User: The target is 2,4-dihydroxyhept-2-ene-1,7-dioic acid aldolase from Gammaproteobacteria, possibly just one domain: MFQAQTTVQAQKADKYIKTLAKHFSKKVTVENNEGVSKIIFSMGTCKMTLNNDTISLHCESSHQDGLEVVKDIISSHLIMLKELRSISIEWQDEMLIKD
The starting binder is an antibody Fv: VH: QVQLPESGPRLVKPSETLSLTCSVSGESISNSRDYWTWIRQHPGKGLEWIGNIDYLGLTSYSPSLKTRLTISIDTSKNQFYLRLNSATAADTAVYYCARIQLSSSSSQSQVHKSAVWGQGTTVTVSS VL: DIVMTQSPLSLPVTPGEPASISCRSSQSDEDIDLDGLIDWYLQKPGQSPQLLIYLVSNRASGVPDRFSGSGSGTYFTLKISRVEAEDVGVYYCMQMSFFGSTFGQGTKVEIK

Structure prediction before any mutation:
Amino acid sequence: MFQAQTTVQAQKADKYIKTLAKHFSKKVTVENNEGVSKIIFSMGTCKMTLNNDTISLHCESSHQDGLEVVKDIISSHLIMLKELRSISIEWQDEMLIKD
Amino acid sequence: QVQLPESGPRLVKPSETLSLTCSVSGESISNSRDYWTWIRQHPGKGLEWIGNIDYLGLTSYSPSLKTRLTISIDTSKNQFYLRLNSATAADTAVYYCARIQLSSSSSQSQVHKSAVWGQGTTVTVSS
Amino acid sequence: DIVMTQSPLSLPVTPGEPASISCRSSQSDEDIDLDGLIDWYLQKPGQSPQLLIYLVSNRASGVPDRFSGSGSGTYFTLKISRVEAEDVGVYYCMQMSFFGSTFGQGTKVEIK
């Protein structure tokens, strides 16, 4: 399992998560649980977790190229949101071997 | 170099479906950062955005055309398509396809945007 | 729906002089932080449009530094510090987001 994580800061973090979840739900499955939205793409997943003014983003895929696609989709949408336009999104990648 | 030739019938009868193909060369249409876009320009008028689709099939449509409009993508053929039902003379225009690309790189810490346009194809809706 | 309104619609210019084009966006009642994603395009006579400025103020690749963009909120400006004969054509502002896009009406720039 390949995974990547990042965090971003936004005063409107709750609204941003809801806006993105609603947008993606037009085409893909989105699972919403208190403060957490999981977007399920065909090549992987992204979990958005709200913590006050922080959005924690956790992407996973069974393939490295699928992970890169998920990261690109999420990054390209985040940077359209006003508070996130001038930030640099730094992903921390790792391969997680299942027990 | 990315090229985006538009193709399809140049004459469409009223009430029929206007159908165009944009063939993408020099790049795979499966790039997740791309918005595959249709724009038109009526004779002597300005640009009108029609809609776009990404490689996931997520579409956005102009509100004025949305009830008649379908944009679709075929990644195996490296093409995307415009269908506009119930054509009228008001749909006579030059039709462009375009790739609008928005990218971010951790090594550069900045958002970049680029656009590549096709040459345009004239479609006439007339008896 | 977002409406983009350009001013002026026609702009006769003298080579070597500055030029300025404005673009004003309508606002949606929705509280969505997608405003201010403004691009500028130039369509030269007989050509397809080309991107000049993206995200308000960034010059696209190959665009001369005499072109600059600025603005905030609902009001945006494209400036040409010294107009050259090759700058004639129709200039369009556009707002684009993952919800949709809208062009302004265009501003025709021509040598007087």
Where does it sit?

Model: On a largely helical surface, with hydrophobic I73, I79 and M80, histidines H23 and H77, and basic residues including K26, K27 and R85. All structures and binding effects here are computed, not measured. Binder residues carry H: or L: for the heavy or light chain, target residues have no prefix, and numbering is sequential along each chain.

User: What does the swap L:D33Q do?

Model: L:D33, in CDR-L1, forms a salt bridge with K12, hydrogen-bonds to Y16, K82 and R85, and lies near the like-charged E83. The predicted effect is neutral, so the start remains the running best. Glutamine keeps K82 packing and the R85 backbone bond; relief from E83 may offset the lost salt bridge.

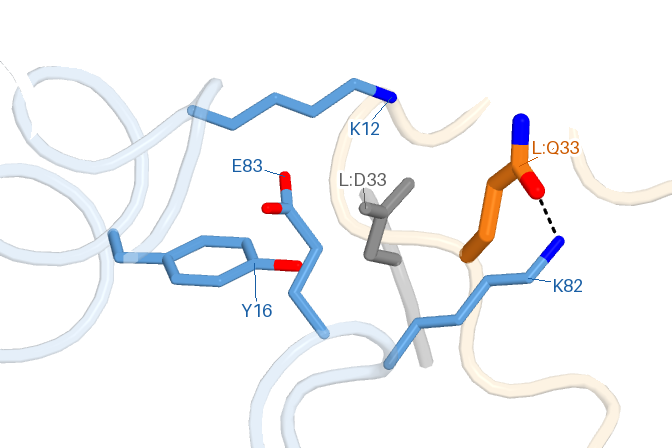
L:D33Q near K12, Y16, K82 and E83, with the old side chain gray, the new one orange and target residues blue. Throughout, dashed lines are the polar contacts of just the one model drawn; the discussion ignores those that don't recur across predictions.

User: What about L:L37Y with L:S97W?

Model: L:L37 rests against M80 and R85, while L:S97 only grazes M80. This mutant scores below the running best. Tyrosine keeps M80 but loses R85, tryptophan finds no stable partner, and H:Y35 leaves M80. The added bulk may fit poorly here.

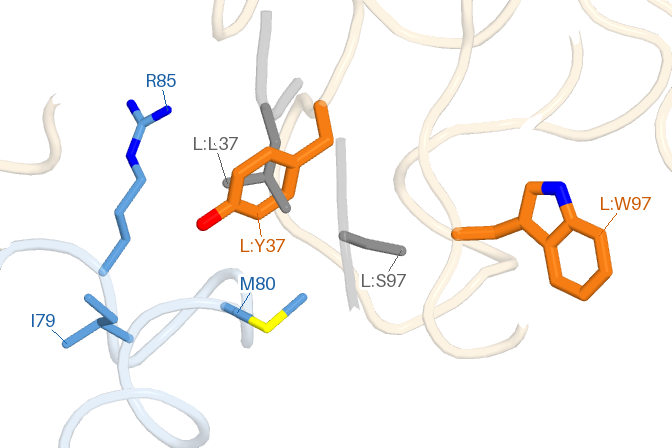
L:L37Y and L:S97W with I79, M80 and R85.

User: And L:I32Y with L:F98N?

Model: L:I32 brushes K15, and L:F98, in CDR-L3, nestles among T19, L20, H23, H77 and M80. The pair is predicted to impair binding. Neither new residue holds a contact. Asparagine is probably too small and polar for that patch, though either swap could contribute.

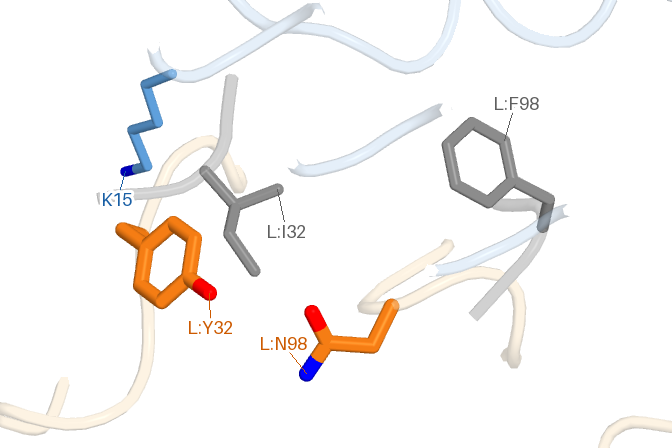
L:F98N and L:I32Y near K15, with the old binder overlaid on the new pose.

User: How does H:L58K with H:S109N fare?

Model: H:L58, in CDR-H2, lies against F24, K26 and K27; H:S109 hardly reaches S88. The predicted effect is negative. Asparagine bonds to the I89 backbone, but lysine trades F24 and K26 for H23. A positive charge may be unwelcome beside the target's lysines.

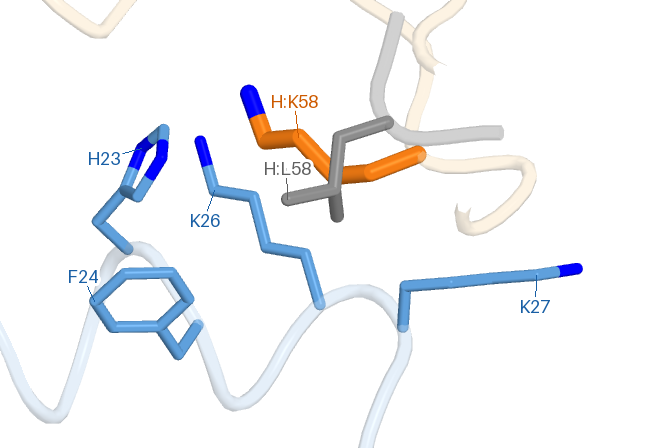
H:L58K with H23, F24, K26 and K27.

User: Suppose L:F98R is combined with L:F99G?

Model: L:F98 covers the patch between T19 and M80, and L:F99 leans on T19. The mutant scores far below the running best. No reliable pose emerges, so its contacts are unknown. Removing both rings plausibly strips CDR-L3 of its hydrophobic anchor.

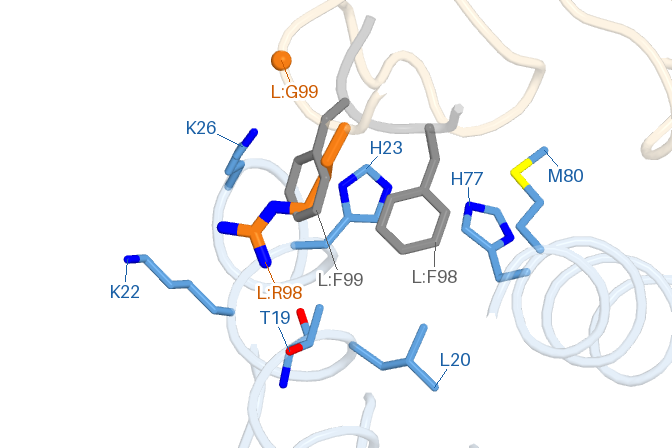
L:F98R and L:F99G overlaid on the earlier pose, with T19, H23, H77 and M80.

User: What happens with L:L37D and L:F98S?

Model: Both original side chains touch M80, with L:L37 also on R85 and L:F98 on the histidine patch. These swaps are predicted to impair binding. Aspartate gains a salt bridge to R85, but serine merely skims H23 and neither reaches M80. The charge pair apparently cannot repay the lost nonpolar packing.

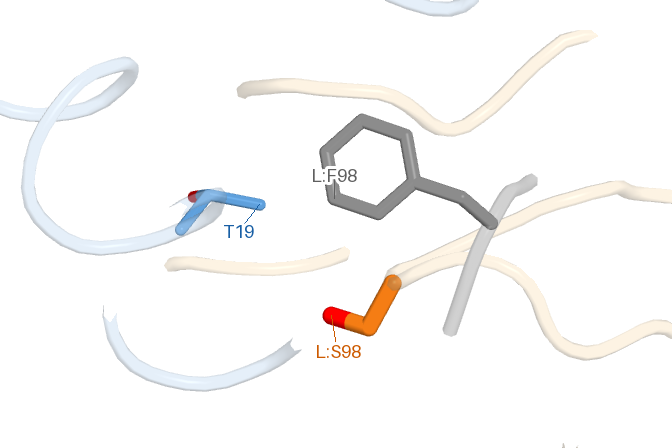
L:F98S near T19, with the old binder overlaid on the new pose.

User: How about H:D54E with H:L102F?

Model: H:D54, in CDR-H2, has no lasting contact, and H:L102, in CDR-H3, sits on I79 and M80. The predicted effect is positive, making this the running best. Glutamate hydrogen-bonds to H23 and H77, while phenylalanine rests on M80. The longer acid's reach and the ring's fit against methionine could both help.

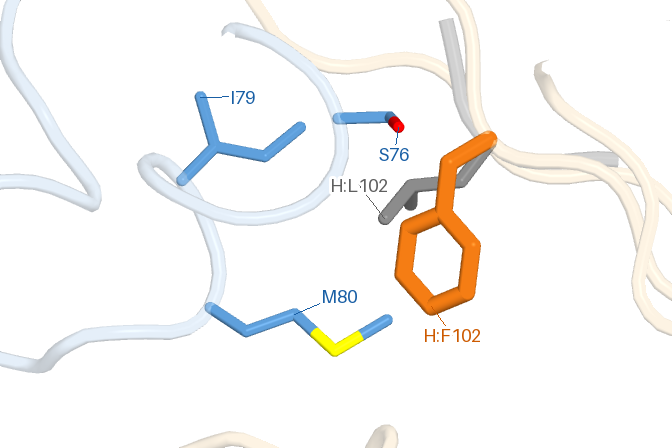
H:L102F with S76, I79 and M80.

User: What do H:R33Y and L:F98L do on that background?

Model: H:R33, in CDR-H1, scarcely meets D72; L:F98 still occupies its patch from T19 to M80. The mutant scores above the running best and replaces it. Tyrosine settles on S76 and I79. Leucine keeps H23 and M80 and adds a backbone hydrogen bond to H23. Unlike the polar replacements, it preserves a hydrophobic surface, which may suffice, although the gain could come from the tyrosine.

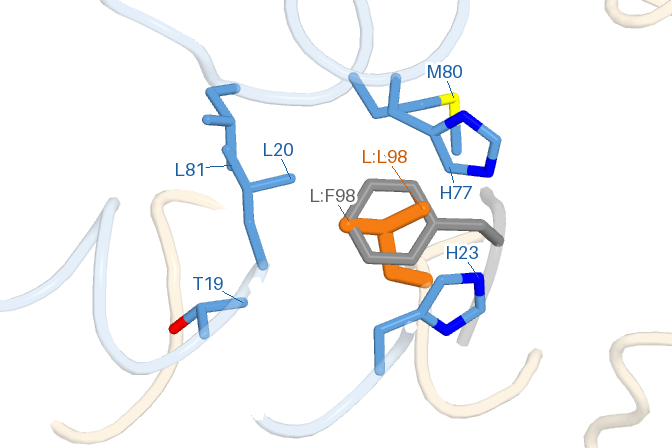
L:F98L with T19, L20, H23, H77 and M80.

User: And H:L58D with H:V111E?

Model: H:L58 now spans H23, F24, K26 and K27, and H:V111 contacts I79 and R85. The predicted effect is strongly negative. Aspartate hydrogen-bonds to H23 but gives up F24 and K26, while glutamate loses I79 and only grazes R85 and S86. Neither forms a salt bridge, so these basic neighbors seem to be more useful as packing surfaces.

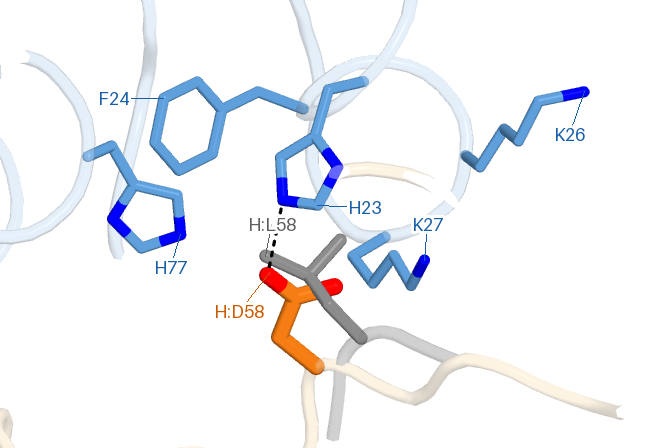
H:L58D with H23, F24, K26 and K27.

User: What does H:S104R do alone?

Model: In the running best, this CDR-H3 serine has no steady partner. The swap is predicted to improve binding and is carried forward. Arginine hydrogen-bonds to the S75 backbone and lies along I79, which H:F102 now touches too. Its length probably lets it supply both nonpolar packing and a polar tip.

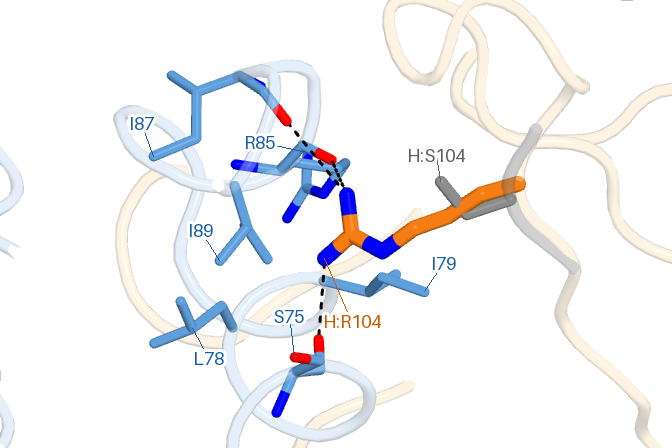
H:S104R with S75, L78, I79 and R85.

User: What about H:S32A with H:L56E?

Model: Both old residues touch I73, and H:S32 also has a backbone hydrogen bond to S76. This mutant scores below the running best. Alanine keeps those contacts and adds D72, whereas glutamate leaves I73 for S42 and M43. Losing leucine's hydrophobic contact is the likelier cost.

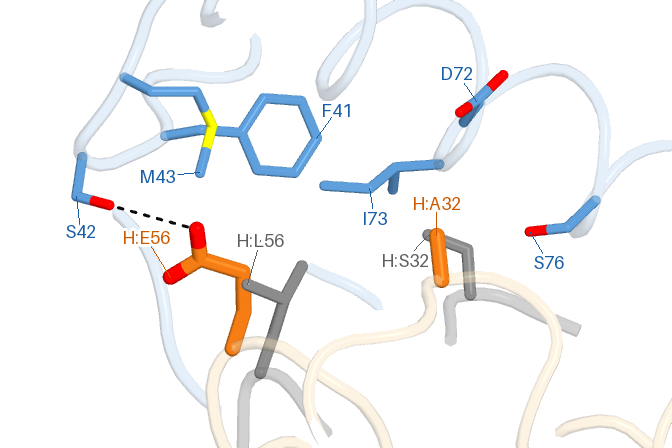
H:S32A and H:L56E with S42, M43, D72, I73 and S76.

User: How does H:L58Q with L:D31W compare?

Model: H:L58 lies across H23, F24, K26 and K27, and L:D31 forms a salt bridge with K15. Together the swaps are predicted to impair binding. Glutamine loses K26, tryptophan exchanges the salt bridge for packing on K18, and H:R104 lets go of S75 and I79. Any of these losses could matter.

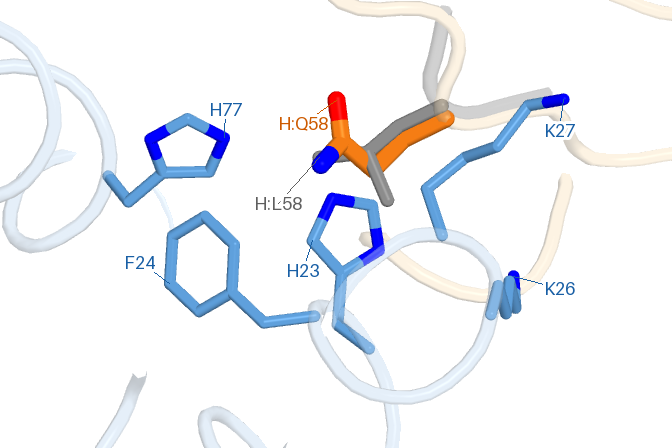
H:L58Q with H23, F24, K26 and K27.

User: And L:D33E?

Model: By now L:D33 only rests against K82. The mutant scores about level with the running best, which stays. Glutamate makes a salt bridge to K12 and a backbone bond with K82, yet these bring no clear gain. As with glutamine, the position seems tolerant.

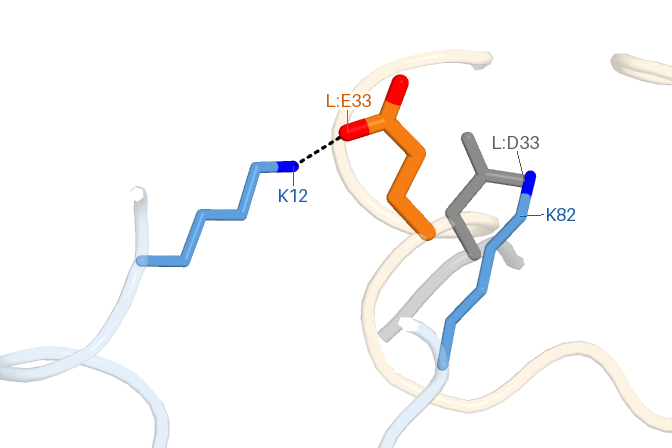
L:D33E with K12 and K82.

User: What comes of H:Y33D with H:L58Y?

Model: H:Y33 covers S76 and I79, and H:L58 has its site around F24 and K26. The predicted effect is negative. Aspartate barely reaches S76 and loses I79, a plausible cost. The new tyrosine keeps H23, F24 and K27 but misses K26, as the other replacements for this leucine do.

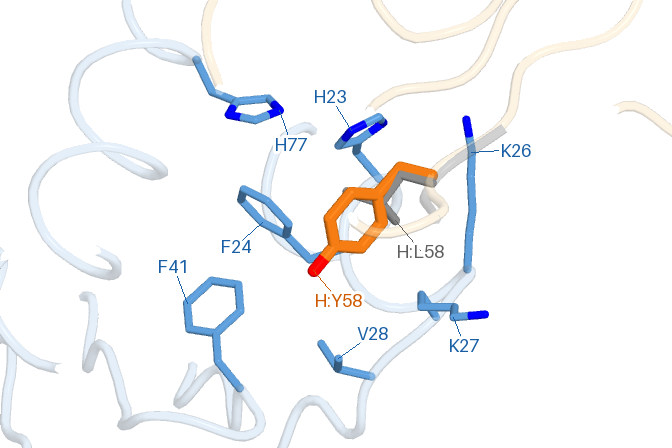
H:L58Y with H23, F24, K26 and K27.

User: What about H:S32N with L:D35L?

Model: H:S32 touches I73 and bonds to S76 through the backbone; L:D35 no longer has a stable contact. Predicted binding is essentially unchanged, so neither swap is kept. Asparagine retains I73 and hydrogen-bonds to D72 instead of S76, perhaps an even trade, while leucine finds no partner.

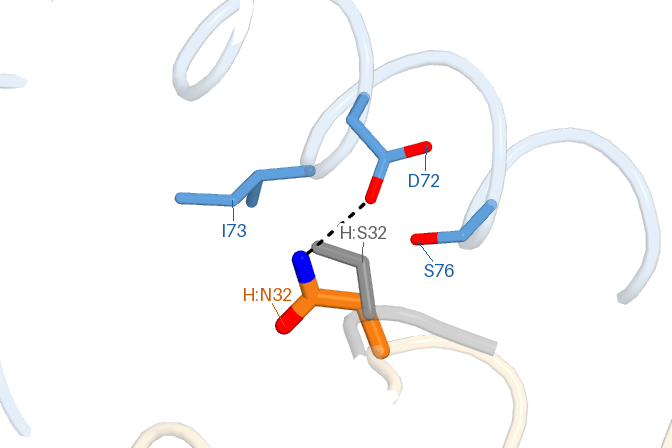
H:S32N with D72, I73 and S76.

User: And H:Y35G with H:R104H?

Model: H:Y35 lightly touches H77 and M80, while H:R104 engages S75 and I79. The pair is predicted to impair binding severely. The pose shifts: glycine has no steady contact, histidine bonds to the I89 backbone instead, and H:S32 and H:Y33 leave S76. Besides the loss of arginine's contacts, the missing tyrosine may leave the loops unsupported.

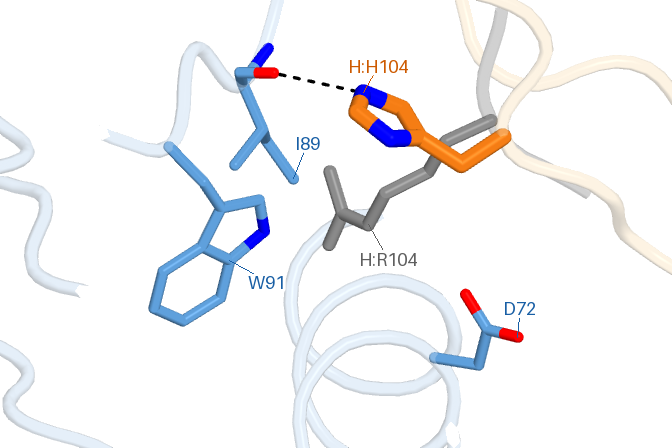
H:R104H with D72, I89 and W91, the old binder overlaid on the new pose.

User: How does H:Y35P with H:F102I do?

Model: H:Y35 brushes H77 and M80, and H:F102 sits on I79 and M80. This mutant falls far below the running best in the predictions. Proline holds no contact, isoleucine keeps only I79, and H:Y33 again slides toward V69, D72 and I73. The repeated slide suggests that H:Y35 positions CDR-H1, though neither mutant isolates it.

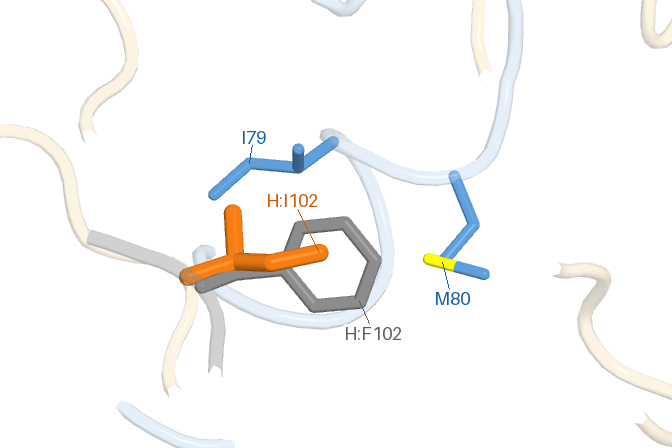
H:F102I with I79 and M80.

User: What does H:S32A do by itself?

Model: The serine has its I73 packing and S76 backbone bond. The predicted effect is neutral, and the running best stands. Alanine preserves both and adds D72, so the hydroxyl looks dispensable. This points to H:L56E as the cause of the earlier pair's decline.

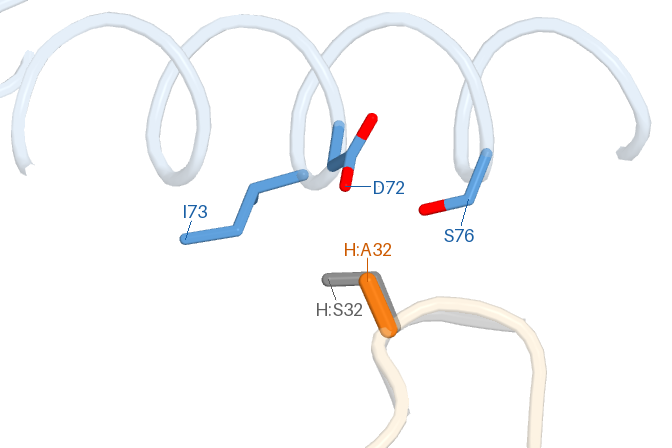
H:S32A with D72, I73 and S76.

User: Which design is best overall, and what does this target want?

Model: The best carries H:R33Y, H:D54E, H:L102F, H:S104R and L:F98L, and scores far above the start, with a confidently predicted interface: VH: QVQLPESGPRLVKPSETLSLTCSVSGESISNSYDYWTWIRQHPGKGLEWIGNIEYLGLTSYSPSLKTRLTISIDTSKNQFYLRLNSATAADTAVYYCARIQFSRSSSQSQVHKSAVWGQGTTVTVSS VL: DIVMTQSPLSLPVTPGEPASISCRSSQSDEDIDLDGLIDWYLQKPGQSPQLLIYLVSNRASGVPDRFSGSGSGTYFTLKISRVEAEDVGVYYCMQMSLFGSTFGQGTKVEIK

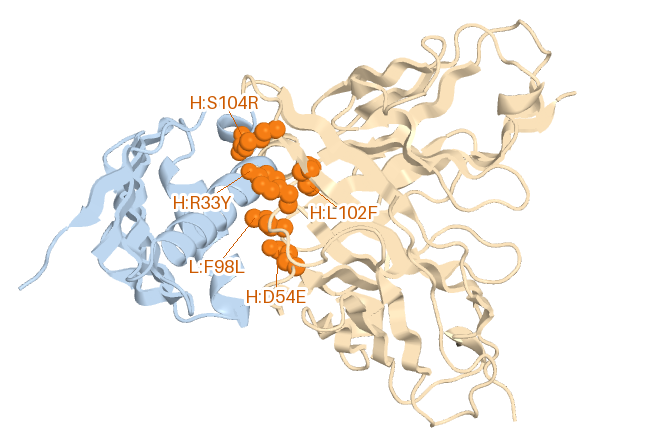
The whole final complex, with the target pale blue, the binder pale orange and side chains that differ from the start as orange spheres.

The predictions favor hydrophobic cover for I79 and M80, supplied by aromatic H:Y33 and H:F102 and aliphatic H:V111, L:L37 and L:L98. They also favor leucine at H:56 against I73, and at H:58 across F24 and the neighboring lysines. Polar groups do well where they are long enough to reach a partner, as H:E54 does with H23 and H77, and H:R104 with the S75 backbone. Of the retained swaps, only H:S104R shows its benefit alone.

H:32 and L:33 tolerate modest changes. The predictions argue against polar residues at L:98, glycine or proline in place of H:Y35, and trading hydrophobic packing for acids simply because lysines or arginines lie nearby.